The target is a tetratricopeptide repeat protein from Nostoc.

Target sequence: MQWADFLANEAATHSLIRQFFQMKLDESSEADKLKTIFAALMLEVAKQIPPQPNREDIFNLTPFISHLAEVATHLSQYLSDEDLIGLFRGLGWFYYGQGLYQQAEPWYKLCIEVAKNHLGLEHLAVAASLNNLAELYRSTGRYGEAQALYQQALELTKRLLGKEHPHVANSLDNIAVIY

Starting binder sequence: RKSRIEAIEDLRDIFKNTSDREDRFAALRAILFILKAAAEDDDDDDDDEVSLDVYRDPETGRLRFEFA

Modelled complex:
């Protein structure tokens, strides 16, 4: 494939790269090195996803979102659990910020699951992940589910930081918005 | 002329150090092109070297990436 043809077909490149990693899996140490580089690179892209992406952010990131998802689902062994949490959160933020709630939900759920399993139930990353999913449920009218998740995050934040911490006040504000 | 890995590392340095977002994503696309070429390479006699030229377009100020 020529460089000019690649640039003209960038919308199709995600399926071709997916086929590459599926075909080349377990063939050689060079393949493992390339998969490691690709996963690390896609993590660097995911770190550029802000909590509320603007139109320019979406324009620049959209060509790479399928690659991020491919890393998250098929190349996760090449990333640490902390990096996977960041990748899932970034994908969640990308879709949530556009109102694509059905596409954001599975990424937020994976973020919670990995944070619990690998950082433990008593970790601030778990509270942050619960708040993200709660915000999605609030935005979709699932208020009972949102309240349950916000309450879990609040109780966790209180245990870890104390009742007077500013993060506890933020969690109380989140619950108040529901009502 | 560079190995694929060396070319990717040079492009990652550009990606990390370039302030313009469009130039950064252009460097990222060049890396994806190298990775795709590596994927399509099924022969044992395949060349793992890349000829890559990077320069700044004097008219637009954009980084340009050209493969031989």

Every structure and binding outcome described here was computed, and none was measured in an experiment.

The first trial made the replacement E66->N in the binder's second strand, where E66 had no lasting contact with the target. Predicted affinity was essentially unchanged. N66 made no lasting contact either, which probably explains the indifference, and the starting binder remained the working design.

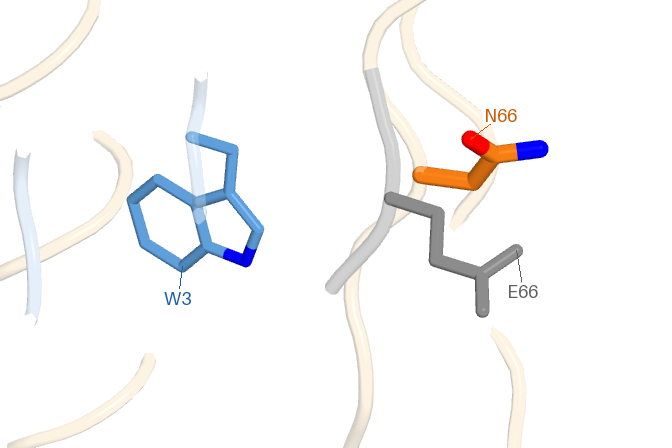
E66->N near target W3, with the old side chain in gray, the new one in orange and the target in blue. In every panel, a dashed line is a polar contact in that particular model; only those that persist from model to model count as bonds in the text.

Next came R12->M, R24->E, F25->W and F33->P. In the binder's first helix, R12 had formed a salt bridge with target E44. In its second helix, R24 had grazed target Q48, F25 had rested on N60 and F64, and F33 had covered M1, Q2, W3 and F6. The set was predicted to be severely damaging and was dropped. The model could not place the variant reliably. Proline lacks the backbone hydrogen that a helix needs, making P33 one suspect among several.

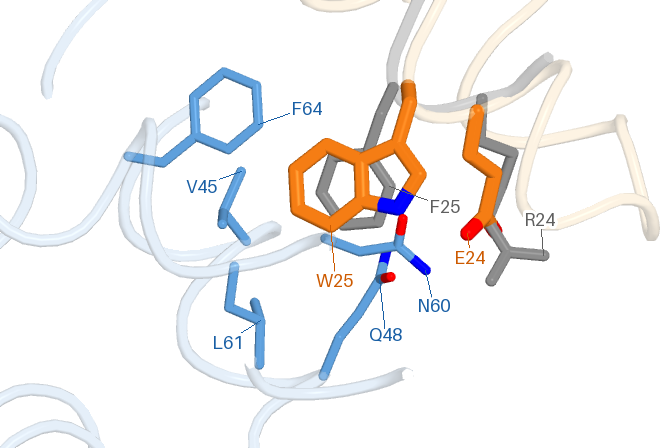
F25->W and R24->E, overlaid on the earlier pose, with target V45, Q48, N60 and F64.

Another trial combined I5->M, R21->P, F25->I and F33->Y. Binder I5, in the first helix, had touched target K33, and R21, in the second, had paired with target D57. F25 and F33 were the aromatic contacts just described. Predicted affinity fell sharply, so none was kept. With no dependable pose the cause was uncertain, though proline could not have preserved the salt bridge.

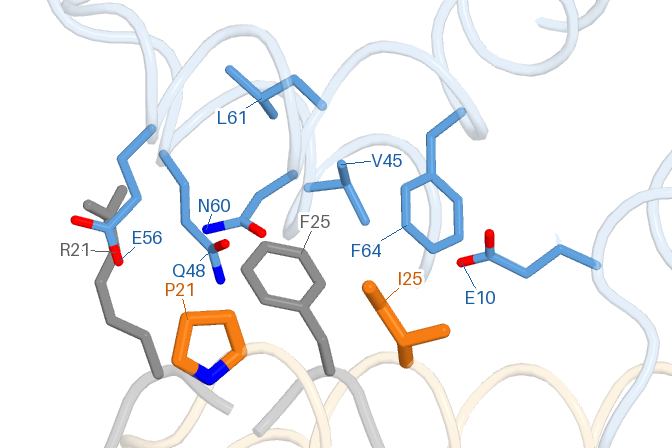
F25->I and R21->P with target Q48, E56, N60 and F64.

F25->I, L28->M, R29->P and A39->V all lay in the binder's second helix. Near F25, L28 had nestled against target L41, V45 and F64. R29 had leaned on target F64 and formed a salt bridge with E10, while A39 had touched target F20. This variant was less likely to bind, by the model, and was set aside. Its placement was uncertain, but a mid-helix proline may have distorted the binding surface while removing a charge pair.

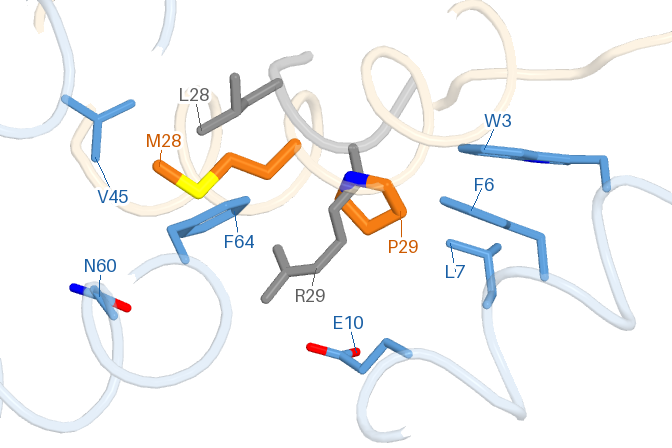
L28->M and R29->P, overlaid on the earlier pose, with target E10, V45 and F64.

R24->E was then paired with L32->E. Binder R24 had only brushed target Q48, whereas L32 had sat among target I17, F38 and F64 from the middle of the second helix. A large predicted loss ruled the pair out. No trustworthy pose emerged. Burying a charge among nonpolar side chains is costly, so E32 was the likelier culprit, although it was not tested alone.

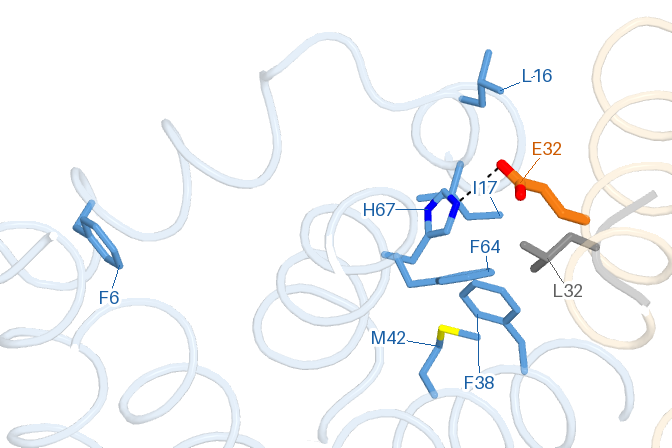
L32->E with target I17, F38, F64 and H67.

R24->A and R29->M replaced the binder arginines that had skimmed target Q48 and engaged target E10 and F64, respectively. The pair was predicted to be very harmful and was discarded. The model found no convincing arrangement. Methionine can mimic arginine's long nonpolar stem but not its charge, suggesting that pairing with the acidic target mattered.

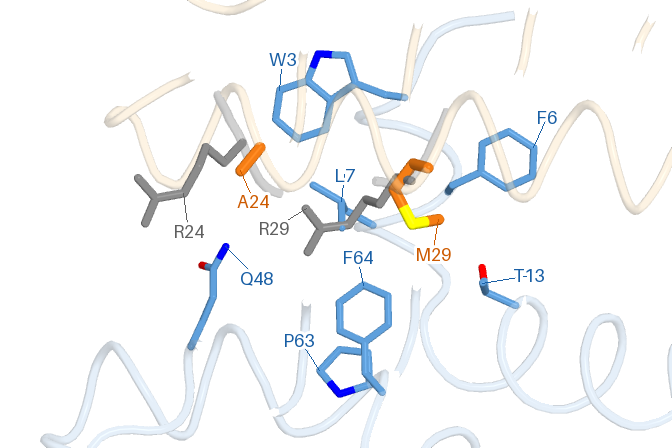
R29->M and R24->A with target W3, F6, Q48 and F64.

The following trial joined L28->M to F65->V. Binder L28 had contacted target L41, V45 and F64. F65, in the second strand, had lain against target W3 and hydrogen-bonded to it through the backbone. Predicted affinity was lower, and the working design stayed as it was. The pose was unreliable, but valine may have been too small to replace a ring against tryptophan.

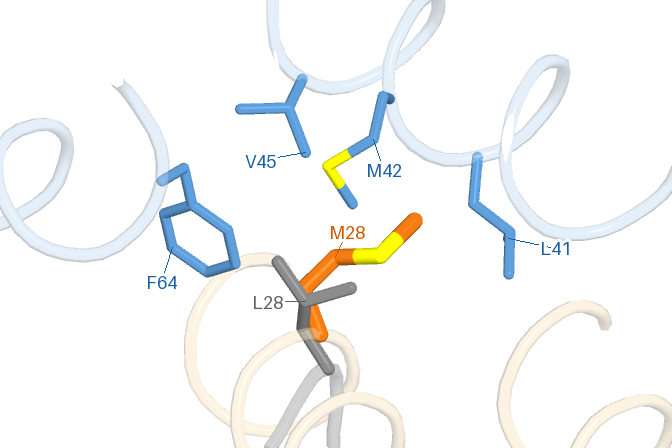
L28->M with target L41, M42, V45 and F64.

F15->L, R21->K, F25->I and I34->L each kept a residue's broad chemical class. Binder F15, in the first helix, had lightly touched target E44, V45 and Q48. R21 had paired with target D57, F25 had met N60 and F64, and binder I34 had no regular partner. Together they were predicted to be damaging and were not retained. No clear pose explained why, though F25->I had now appeared in several predicted losses.

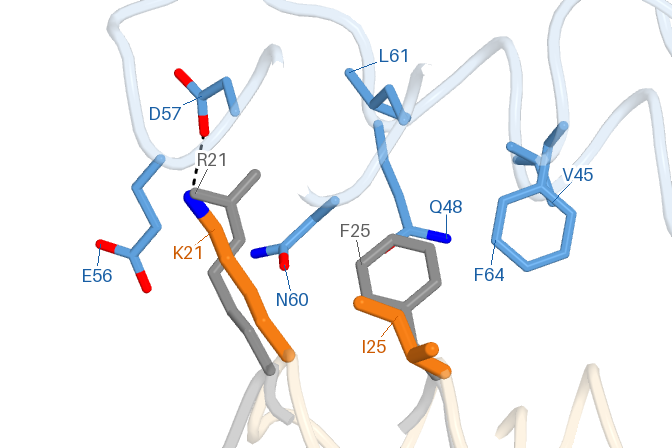
F25->I and R21->K with target Q48, D57, N60 and F64.

Then came R12->E, F15->W, R29->M and A39->P. Binder R12 and R29 had formed salt bridges with target E44 and E10, F15 had lain loosely beside E44, V45 and Q48, and A39 had touched F20. By the model, the variant was far less likely to bind, and it was abandoned. It could not be positioned with confidence. Removing both positive charges, putting an acid near target E44 and adding a helical proline could each have contributed.

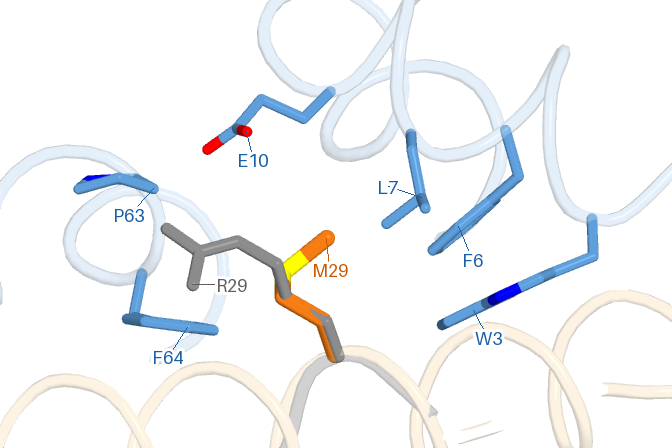
R29->M, overlaid on the earlier pose, with target F6, E10 and F64.

L28->M was next combined with D42->L. Binder L28 had rested on target L41, V45 and F64, while D42, in the loop after the second helix, had scarcely reached target K24. The pair was predicted to be advantageous and entered the working design. M28 kept the leucine's contacts and added target M42, and binder L42 settled on target L25. Elsewhere, binder F15 drew closer to target E44 and Q48, while K16 lost its salt bridge to E44. Broader nonpolar contact probably helped, though the credit could not be divided. The earlier losses involving M28 now seemed more likely to reflect its companions.

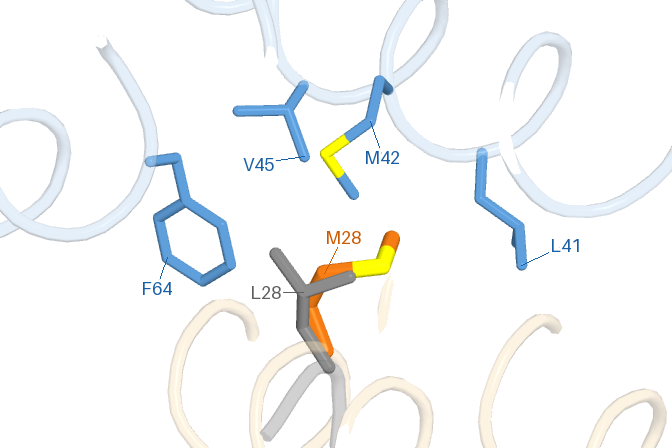
L28->M with target L41, M42, V45 and F64.

R21->K and F25->I were tried on this new background, where binder R21 had paired with target D57 and F25 had spread across Q48, N60, L61 and F64. The result was a predicted loss, and the pair was not adopted. K21 preserved the salt bridge, but I25 no longer reached target Q48 or L61, and binder R29 slipped off target F64. The shorter, branched isoleucine apparently could not fill the ring's space.

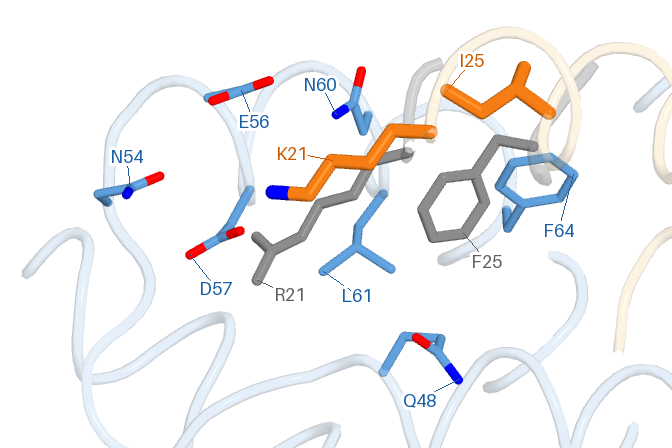
F25->I and R21->K with target Q48, D57, N60, L61 and F64.

Another set comprised L35->A, A38->G, E40->M and F65->Y. Toward the end of the binder's second helix, L35 had touched target F38, A38 target L34, and E40 target F20. Binder F65 had held target W3. The set was predicted to be highly damaging and was left behind. No reliable pose was available, but trimming two nonpolar side chains may have left a gap, and glycine tends to loosen helices.

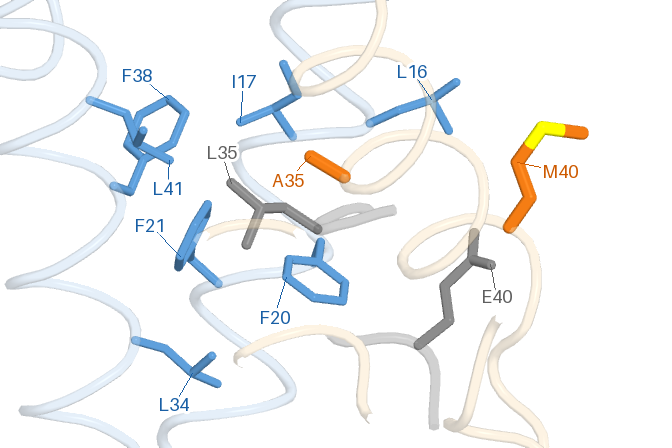
L35->A and E40->M with target F20, L34, F38 and L41.

R21->K, I34->L, K36->Y and A37->K all altered the second helix. Binder R21 had paired with target D57, and K36 had stretched along M1, F6, T13, L16 and I17. Binder I34 and A37 had made no persistent contact. Predicted affinity was higher, and all four joined the working design. K21 kept the salt bridge, Y36 lay on target M1, L16 and I17, binder K37 just reached M1, and binder L34 remained free. A ring may have suited this largely nonpolar patch better than lysine, but no replacement was isolated. The acceptance of K21 here further implicated I25 in the earlier losses.

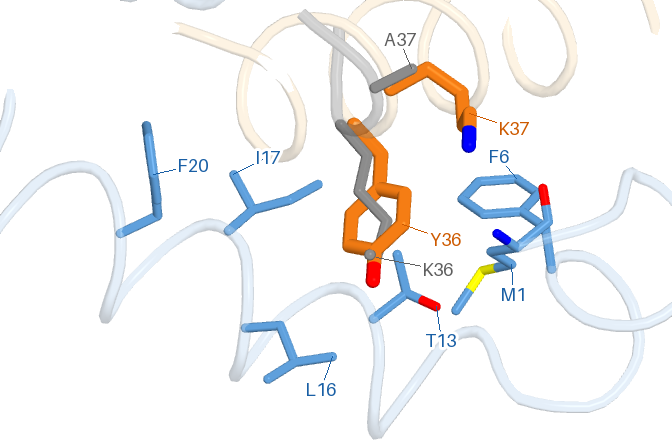
K36->Y and A37->K with target M1, L16 and I17.

F33->Y added a hydroxyl to the binder ring that had rested on target Q2, W3 and F6. It was predicted to be tolerated, with no clear gain, so F33 stayed. Y33 kept those contacts and hydrogen-bonded to the backbone of target M1 and W3. Such bonds may merely have replaced bonds to water.

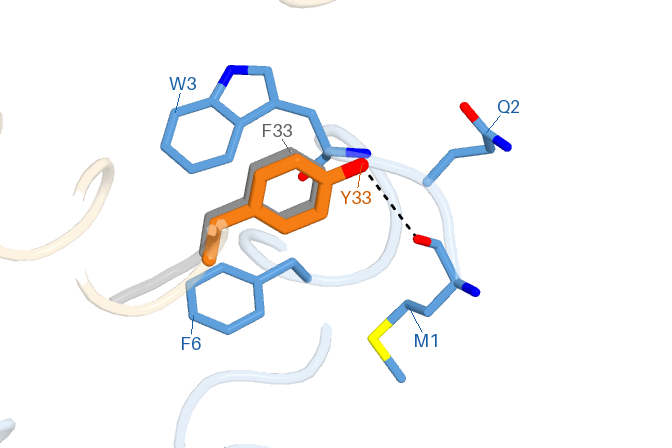
F33->Y with target M1, Q2, W3 and F6.

K21->L, E22->D, R29->Q and Y36->R followed, again in the second helix. Binder K21 and R29 had paired with target D57 and E10, E22 had grazed N60, and Y36 had covered M1, L16 and I17. Predicted affinity dropped steeply, and the set was rejected. The model gave no firm placement. Losing both salt bridges while returning a charge to the nonpolar patch was a plausible cause.

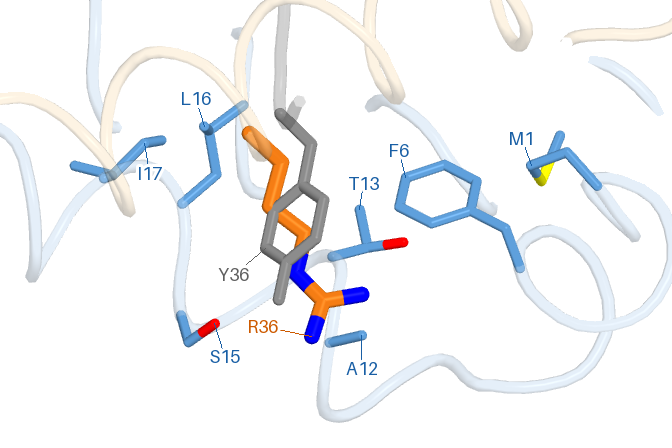
Y36->R with target M1, T13, L16 and I17.

F15->L was tested alone in the binder's first helix, where F15 had come to lie against target E44, V45 and Q48. It was predicted to be helpful and was carried into the working design. L15 touched only target E44, and binder R12 lost its salt bridge to that residue. Meanwhile, binder I5 regained target K33, and E22 hydrogen-bonded to target N60, though close to the like-charged E56. These mixed changes did not clearly explain the gain; perhaps the smaller side chain let the helices settle more comfortably.

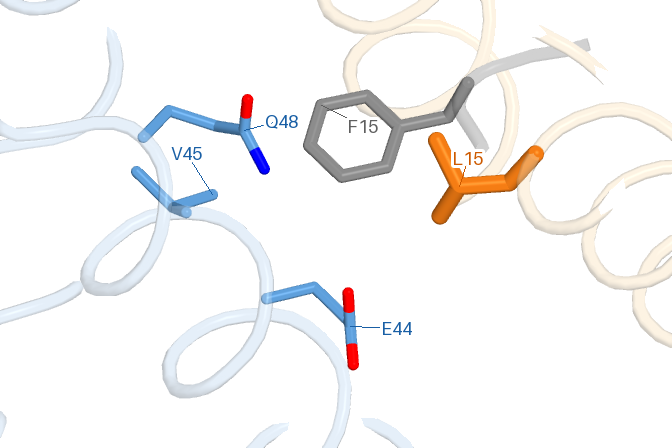
F15->L with target E44, V45 and Q48.

D43->W changed a binder loop residue that had formed a salt bridge with target K24. The replacement was predicted to be harmful, so D43 was retained. W43 lay against the same lysine, while binder L42 lost its contact with it. The ring probably did not make up for the missing charge pair.

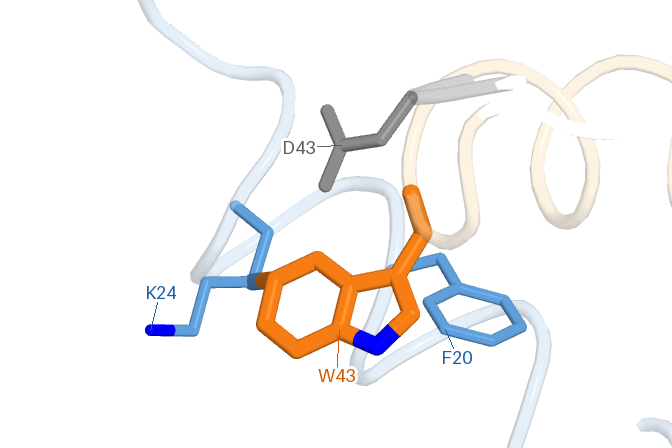
D43->W, with the old binder overlaid on the new pose, beside target F20 and K24.

The best design overall carried F15->L, R21->K, L28->M, I34->L, K36->Y, A37->K and D42->L. Its predicted binding was far better than that of the starting binder, and its interface was modelled with confidence.

Final binder sequence: RKSRIEAIEDLRDILKNTSDKEDRFAAMRAILFLLYKAAEDLDDDDDDEVSLDVYRDPETGRLRFEFA

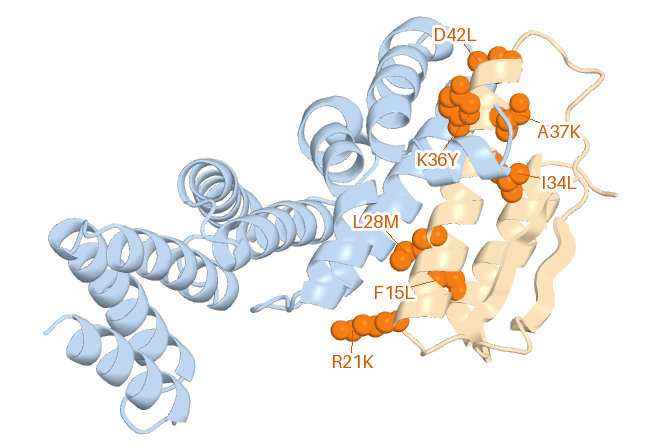
The final complex, with the target in pale blue, the binder in pale orange and the changed side chains as orange spheres.

For this target, the predictions favor a binder helix with a broad nonpolar face. In the best design, binder F25, M28, L32 and L35 covered the surface formed by target F38, L41, V45, L61 and F64. Aromatic rings at binder positions 33 and 36 met the target's N-terminal region, and F65 and F67 engaged target W3 from the strand. Leucine suited binder position 15 better than phenylalanine, and L42 extended the contact to target L25.

Around this core, the predictions favor complementary charges: positive side chains at binder positions 21, 24 and 29 for target D57, E44 and E10, and an acid at position 43 for target K24. They argue against prolines in the binding helix, a charge at binder position 32, smaller side chains at 25, 35 or 65, and giving up the salt bridges at 21, 29 or 43. Most of these warnings came from combined replacements, so they are less certain than the single-replacement results at positions 15, 33 and 43.